How can a small protein hold a surface that mixes oily side chains, exposed backbone and positive charges? Nonpolar groups favor burial, while polar groups need partners to replace the water they shed. This site on a Bacillota gamma-glutamylcyclotransferase makes both demands.

Target sequence: MRYYFAYGSNMNLEQMARRCPDAEAVGRCVLKDYRLAFRGNRTGWGVASILPEPGKEVQGLLWKITPKCEKSLDFYEGYPNLYGKKEVTVRTKTGEQANVAVYQLH

Starting binder: VKKIKKYTLKEAKEALEAFENGEGEISEARNLADFLTSIVKEKSFEGLEIDFEEEDLEGKETLLVAAQYLYNLAQLREIFDQ

Modelled complex:
Amino acid sequence: MRYYFAYGSNMNLEQMARRCPDAEAVGRCVLKDYRLAFRGNRTGWGVASILPEPGKEVQGLLWKITPKCEKSLDFYEGYPNLYGKKEVTVRTKTGEQANVAVYQLH
Amino acid sequence: VKKIKKYTLKEAKEALEAFENGEGEISEARNLADFLTSIVKEKSFEGLEIDFEEEDLEGKETLLVAAQYLYNLAQLREIFDQ
Repeated sequence: MRYYFAYGSNMNLEQMARRCPDAEAVGRCVLKDYRLAFRGNRTGWGVASILPEPGKEVQGLLWKITPKCEKSLDFYEGYPNLYGKKEVTVRTKTGEQANVAVYQLH
Repeated sequence: VKKIKKYTLKEAKEALEAFENGEGEISEARNLADFLTSIVKEKSFEGLEIDFEEEDLEGKETLLVAAQYLYNLAQLREIFDQ
């Protein structure tokens, strides 16, 4: 199991249940020193991403995911070509959670 | 007839920024999302491109992504902000 931070389509519980049936929603959380961005992609659809921005924050949902879930998410995010993946620390209701995976548009 | 709250471009940008910072009422997030969706559906967005970022896109895609974000955020606040 590992933690994953969603700030876009995977905040939708029904959609995430279809993509990653084994994922567990932990709760809302915040990624500090980033801002939310809405970008176009080459398919003609808009996408969400994040950009480093001191003093800003991004609202999202914290998930616990299995290795199978991560493979499914890598496919949907087009990792590693479309989105990169990195580890961040997020703030939850109960404190900070480190070692959280996040996808970031290149 | 369903009433949809109208926003100016400035109002829409300020409201979206507030929700991104974890502020604002849940009903206002849905109001803004309904507005963004309505201007896309009515093809009334000529001259009403809302550029939320530095990259230019056809306003349609950016508006729909922003609307979906607001709907998702409102749902999550209802579920987890007990």

The starting minibinder, 82 residues long, lays its fourth helix across target Met11, Leu13, Leu36 and Phe38, with acidic residues meeting nearby arginines. All structures and outcomes here are computed, and none has been checked by experiment. Each design mutates the running best binder and is compared with it.

## Design 1

Q: What do Glu20Arg in helix 1 and Glu61Asp and Leu76Phe in helix 4 do?

A: They are predicted to weaken binding. Leu76 sits among target Met11, Leu13, Arg28 and Leu61, where a ring may be too bulky. The variant has no reliable placement, however, and any of its mutations could be responsible.

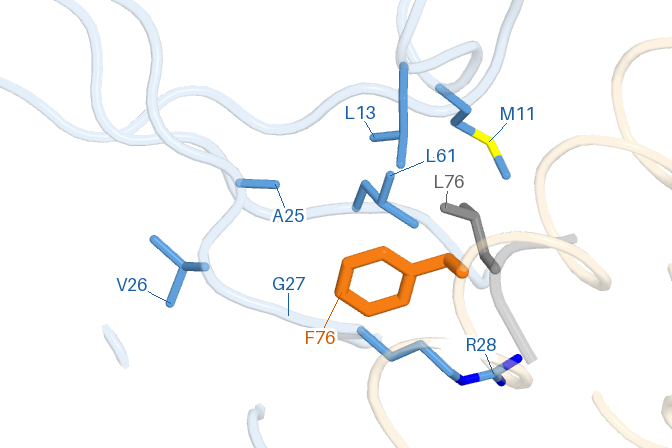
Leu76Phe near target Met11, Leu13 and Arg28, with the old side chain gray, the new one orange and target residues blue. In every panel, a dashed line is a polar contact in that particular model; only those that persist from model to model count as bonds in the text.

## Design 2

Q: How does the binder fare with Leu57Ser, Val65Tyr and Leu76Met?

A: Predicted affinity falls. Val65 lies against target Phe38, Gly46 and Val47, while loop residue Leu57 only grazes target Gly40. With the new binding geometry uncertain, the cause stays open.

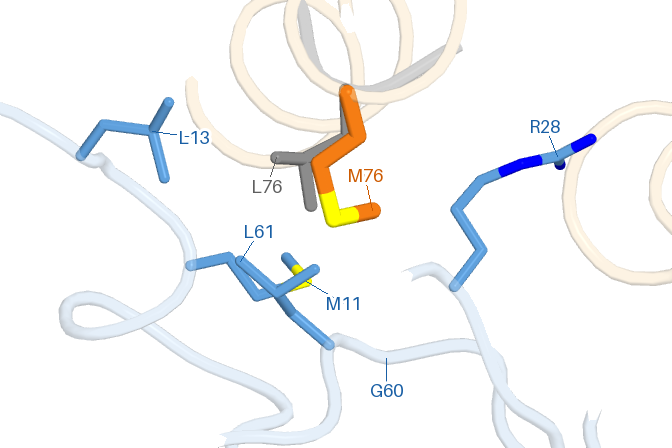
Leu76Met beside target Met11, Leu13 and Leu61.

## Design 3

Q: What follows from Val65Trp, Tyr69Met and Asp81Ala?

A: A large predicted loss, with no dependable arrangement of the complex. The mutations add bulk beside target Phe38, remove a ring touching target Met11, Leu36 and Phe38, and delete the acid paired with target Arg28. Each could contribute.

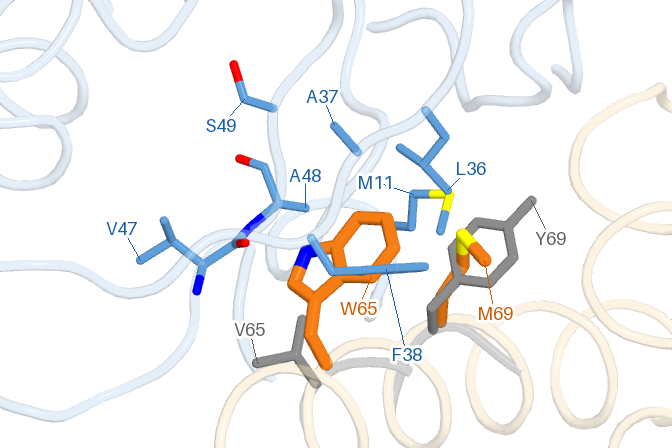
Val65Trp and Tyr69Met near target Met11, Leu36 and Phe38, with the variant overlaid on the earlier pose.

## Design 4

Q: What happens with Leu73Pro, within helix 4?

A: It is predicted to be severely damaging. Leu73 only brushes target Arg28 and Gln59, so lost contact explains little. Proline lacks a backbone NH and probably disrupts the main binding helix.

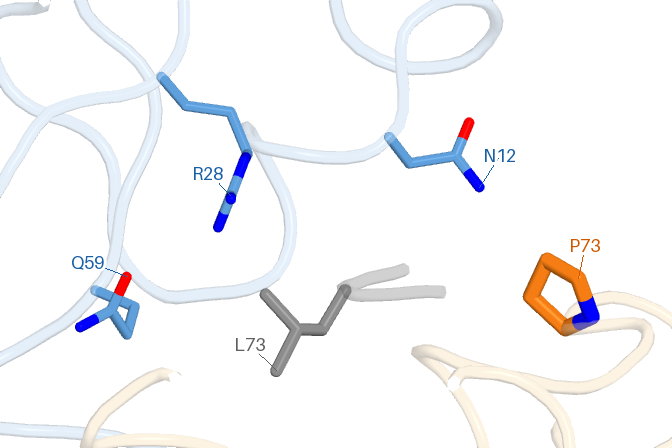
Leu73Pro near target Arg28 and Gln59, with the variant overlaid on the earlier pose.

## Design 5

Q: What does shortening a loop acid, Glu53Asp, do?

A: It is predicted to be tolerated, though it is not kept. Glu53 forms salt bridges with target Arg35 and Arg39, whereas aspartate finds no lasting partner. Val65 also reaches target Ala48. The bridges may be worth little, as is common near solvent.

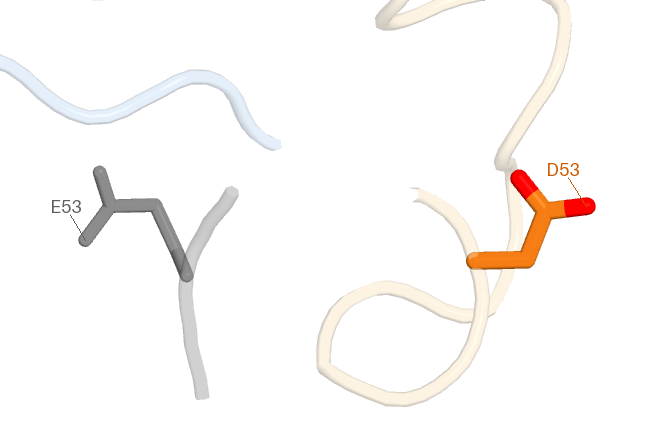
Glu53Asp, with the old binder overlaid on the new pose and no target residue close enough to draw.

## Design 6

Q: What comes of Phe52Leu, Glu54Asp and Glu61Ile?

A: The set is predicted to impair binding. Phe52 leans on target Phe38 and Glu61 on target Gly44 and Trp45, while Glu54 has no steady partner. Reshaping either contact could hurt, but the variant cannot be placed reliably.

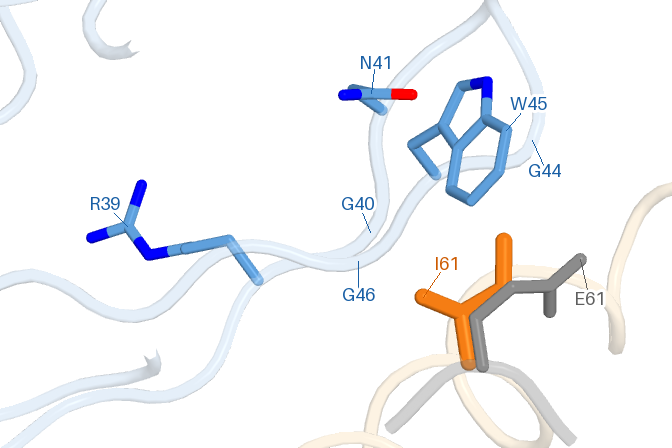
Glu61Ile near target Gly44 and Trp45.

## Design 7

Q: How do Leu57His and Tyr69Leu affect the complex?

A: Predicted affinity drops, and the binder's position becomes uncertain. Leucine may not span target Met11, Leu36 and Phe38 as tyrosine does. That fits design 3, although neither design isolates position 69.

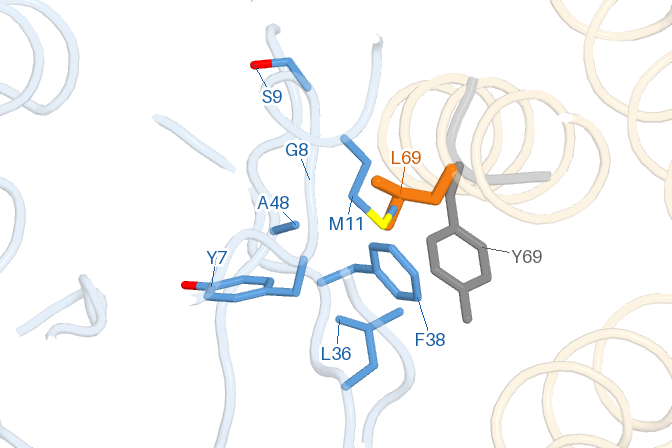
Tyr69Leu among target Met11, Leu36 and Phe38.

## Design 8

Q: What if Glu53Val removes the loop acid altogether?

A: Predicted binding is essentially unchanged, and the running best stays. Val53 and Leu57 touch target Phe38, while the arginine bridges vanish, as does the pairing of Glu17 with target Lys56. Again the bridges from position 53 look dispensable.

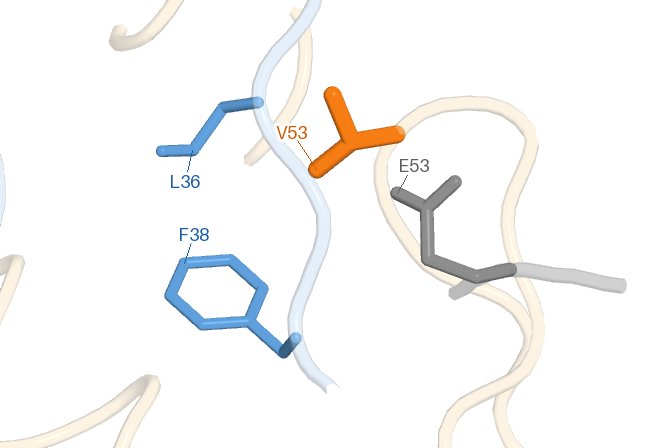
Glu53Val near target Leu36 and Phe38, with the old binder overlaid on the new pose.

## Design 9

Q: What does Leu76Asn, a polar replacement in helix 4, do?

A: It is predicted to strengthen binding and becomes the running best. Asparagine gives up target Leu13, stays against target Met11, Arg28 and Leu61, and hydrogen-bonds to the Met11 backbone. Tyr69 gains contact with target Tyr7 and a bond to the target Gln59 backbone. The amide probably satisfies a backbone group that leucine can only cover.

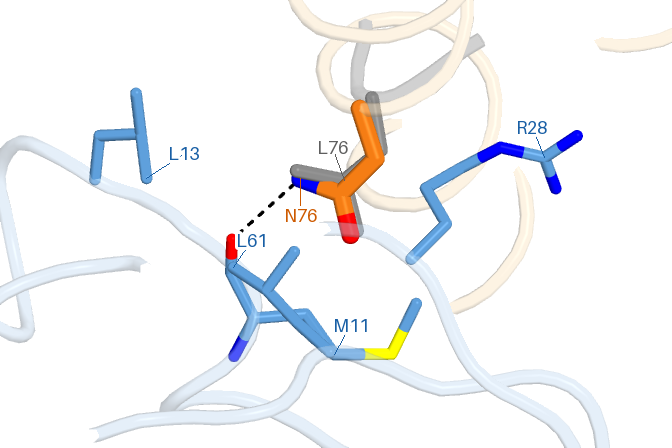
Leu76Asn among target Met11, Leu13, Arg28 and Leu61.

## Design 10

Q: What is the effect of Asp81Tyr, near the binder's C-terminus?

A: A predicted loss. The salt bridge to target Arg28 gives way to glancing contact with target Arg28 and Lys93. Gln82 now touches that lysine, apparently too little to replace the charge pair.

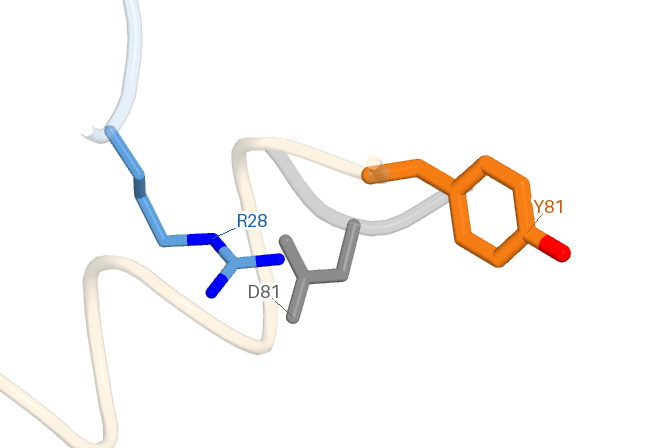
Asp81Tyr beside target Arg28.

## Design 11

Q: How does Val65Phe fare in helix 4?

A: It is predicted to be tolerated, and valine stays. The ring retains target Phe38 and Ala48 and trades target Gly46 and Val47 for Leu36. Binder neighbors Thr62, Ala66 and Tyr69 lose contacts, perhaps cancelling any benefit. Ring size alone therefore seems unlikely to explain designs 2 and 3.

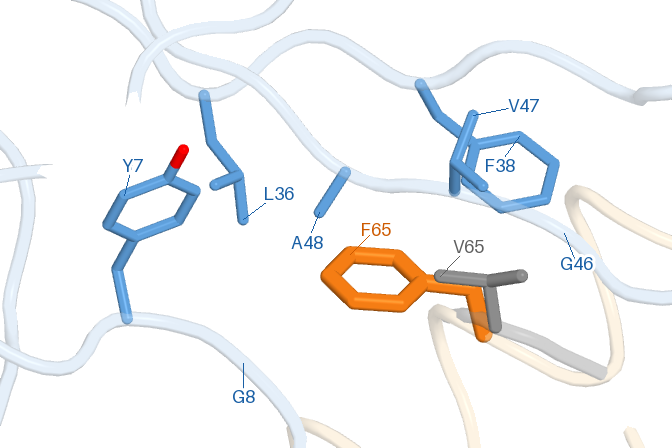
Val65Phe near target Leu36, Phe38 and Ala48.

## Design 12

Q: What do Leu73Tyr, Gln75Glu and Phe80Val do together?

A: Predicted affinity falls sharply, and no trustworthy complex emerges. Valine probably cannot cover the patch under Phe80, formed by target Leu13, Ala25, Gly27, Arg28 and Leu61. Glu75 also puts an acid where glutamine bonds to target Glu14, so the blame may be shared.

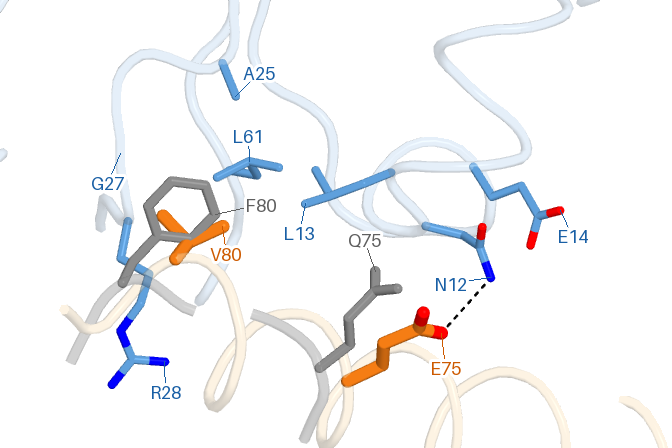
Phe80Val and Gln75Glu near target Leu13, Glu14 and Arg28.

## Design 13

Q: What results from Asn72Gly with Asp81Asn?

A: They are predicted to weaken binding. Glycine loses asparagine's hydrogen bonds to target Asn12 and the Gly8 backbone, and neutral Asn81 loses the salt bridge to target Arg28. Tyr69 and Asn76 also shed contacts. Either mutation may contribute.

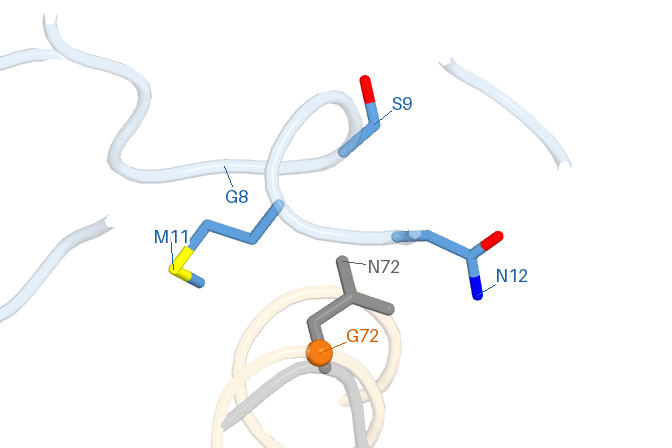
Asn72Gly near target Gly8, Met11 and Asn12.

## Design 14

Q: How does the binder respond to Glu61Asp and Asn72Asp?

A: The pair is predicted to be damaging. Asp61 stays on target Gly44 and adds Trp45. Asp72 retains the bond to target Asn12 but loses the one to the Gly8 backbone, plausibly because a carboxylate cannot donate. Tyr69 and Gln75 lose backbone bonds too, and neither mutation is isolated.

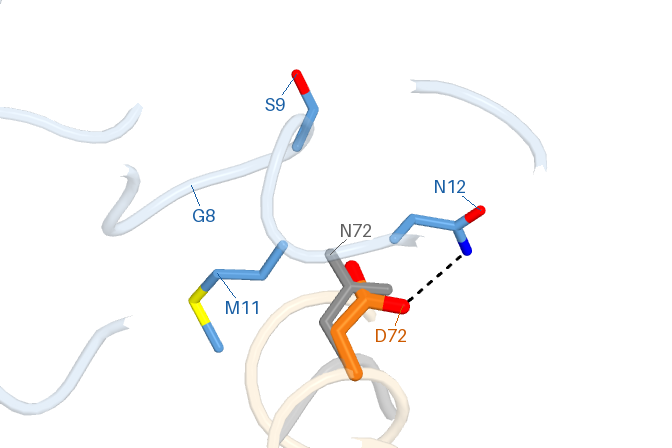
Asn72Asp near target Gly8, Met11 and Asn12.

## Design 15

Q: What does Glu58Asp do in the loop before helix 4?

A: It is predicted to impair binding. Neither acid holds a steady target contact. Distant Gln75 loses its bond to target Glu14, but the contacts offer no clear explanation.

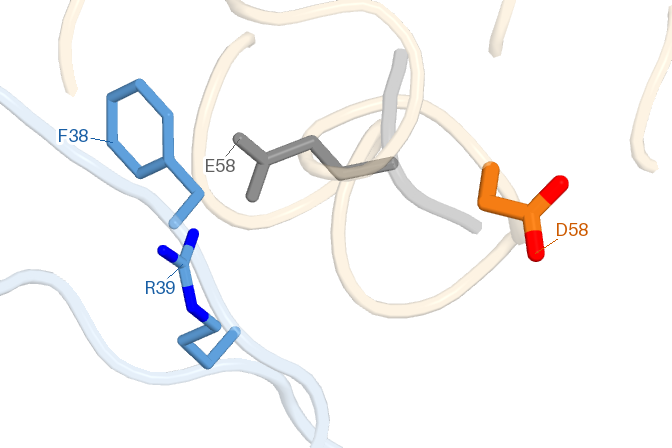
Glu58Asp near target Phe38 and Arg39.

## Design 16

Q: What follows from Gly22Ala, Asn76Glu and Ile79Phe?

A: A large predicted loss, leaving the binding geometry unresolved. Glutamate replaces the amide bonded to the target Met11 backbone with a charge that may be costly to bury. Extra bulk at 22, near target Gln59, or at 79, against target Leu13, could also matter.

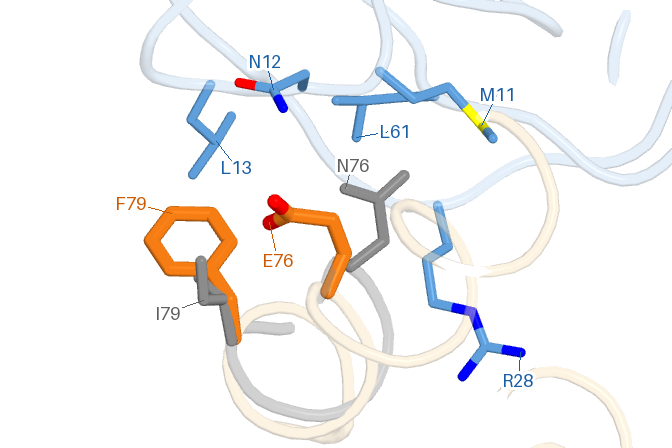
Asn76Glu and Ile79Phe near target Met11, Leu13 and Arg28.

## Design 17

Q: What comes of Glu20Gln, Glu53Phe and Thr62Ala?

A: They are predicted to improve binding, and all enter the running best. Gln20 keeps its backbone bond to target Gln59 and adds contact with target Leu36, which may prefer an uncharged neighbor. Ala62, like threonine, touches target Phe38 and Arg39. Position 53 now has no steady contact with either side chain. The credit cannot be divided.

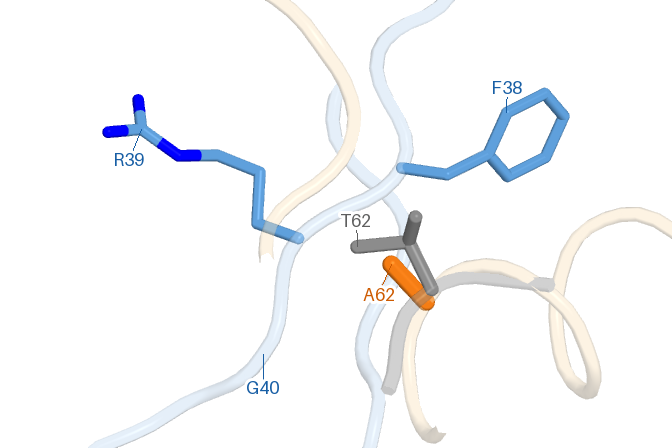
Thr62Ala beside target Phe38 and Arg39.

## Design 18

Q: What do Glu58Tyr and Arg77Gln do?

A: The pair is predicted to be advantageous and is kept. Gln77 still lies against target Arg28, probably relieving repulsion between like charges, while Tyr58 only skims target Gly40. Gln20 swaps its bond with target Gln59 for bonds to the Leu36 backbone and reaches target Phe38, while Gln75 loses its hydrogen bonds. Neither mutation is tried alone.

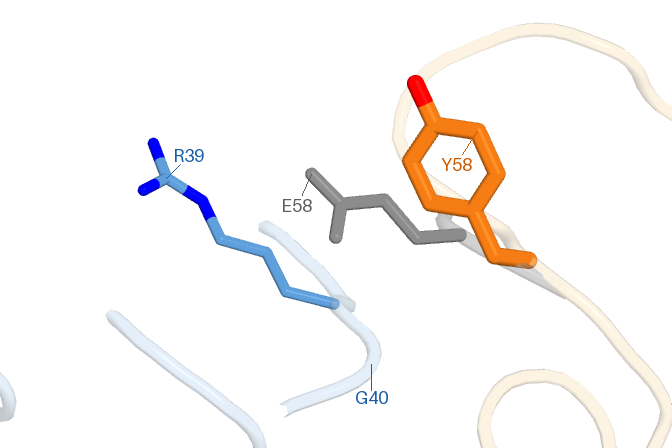
Glu58Tyr near target Arg39 and Gly40.

## What the target wants

Design 18 is the overall best, carrying Glu20Gln, Glu53Phe, Glu58Tyr, Thr62Ala, Leu76Asn and Arg77Gln. Its modelled interface is confident, and its predicted binding is far stronger than the starting binder's.

Final binder: VKKIKKYTLKEAKEALEAFQNGEGEISEARNLADFLTSIVKEKSFEGLEIDFFEEDLYGKEALLVAAQYLYNLAQNQEIFDQ

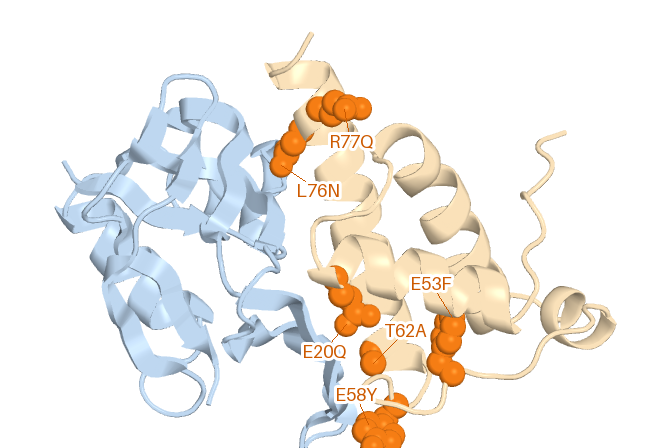
The final complex, with the target pale blue, the binder pale orange and side chains that differ from the start as orange spheres.

The predictions favor an intact helix 4 carrying nonpolar surface: valine or phenylalanine at 65 against target Phe38, Tyr69 across target Met11 and Leu36, and Phe80 over target Leu13 and Leu61. Support for those last two rings comes from contacts and combined mutations.

They also favor neutral amides that reach target backbone: most clearly Asn76 at Met11, and more tentatively Asn72 at Gly8 and Gln20 at Leu36. Binder residues 21 to 23 add polar contacts around target Lys56 and Glu57. Near target Arg28, an acid at 81 and probably a neutral residue at 77 are preferred, while position 53 is permissive.

The predictions argue against proline in helix 4 and losing the charge at 81, and less firmly against acids at 72 or 76 and smaller side chains at 69 or 80.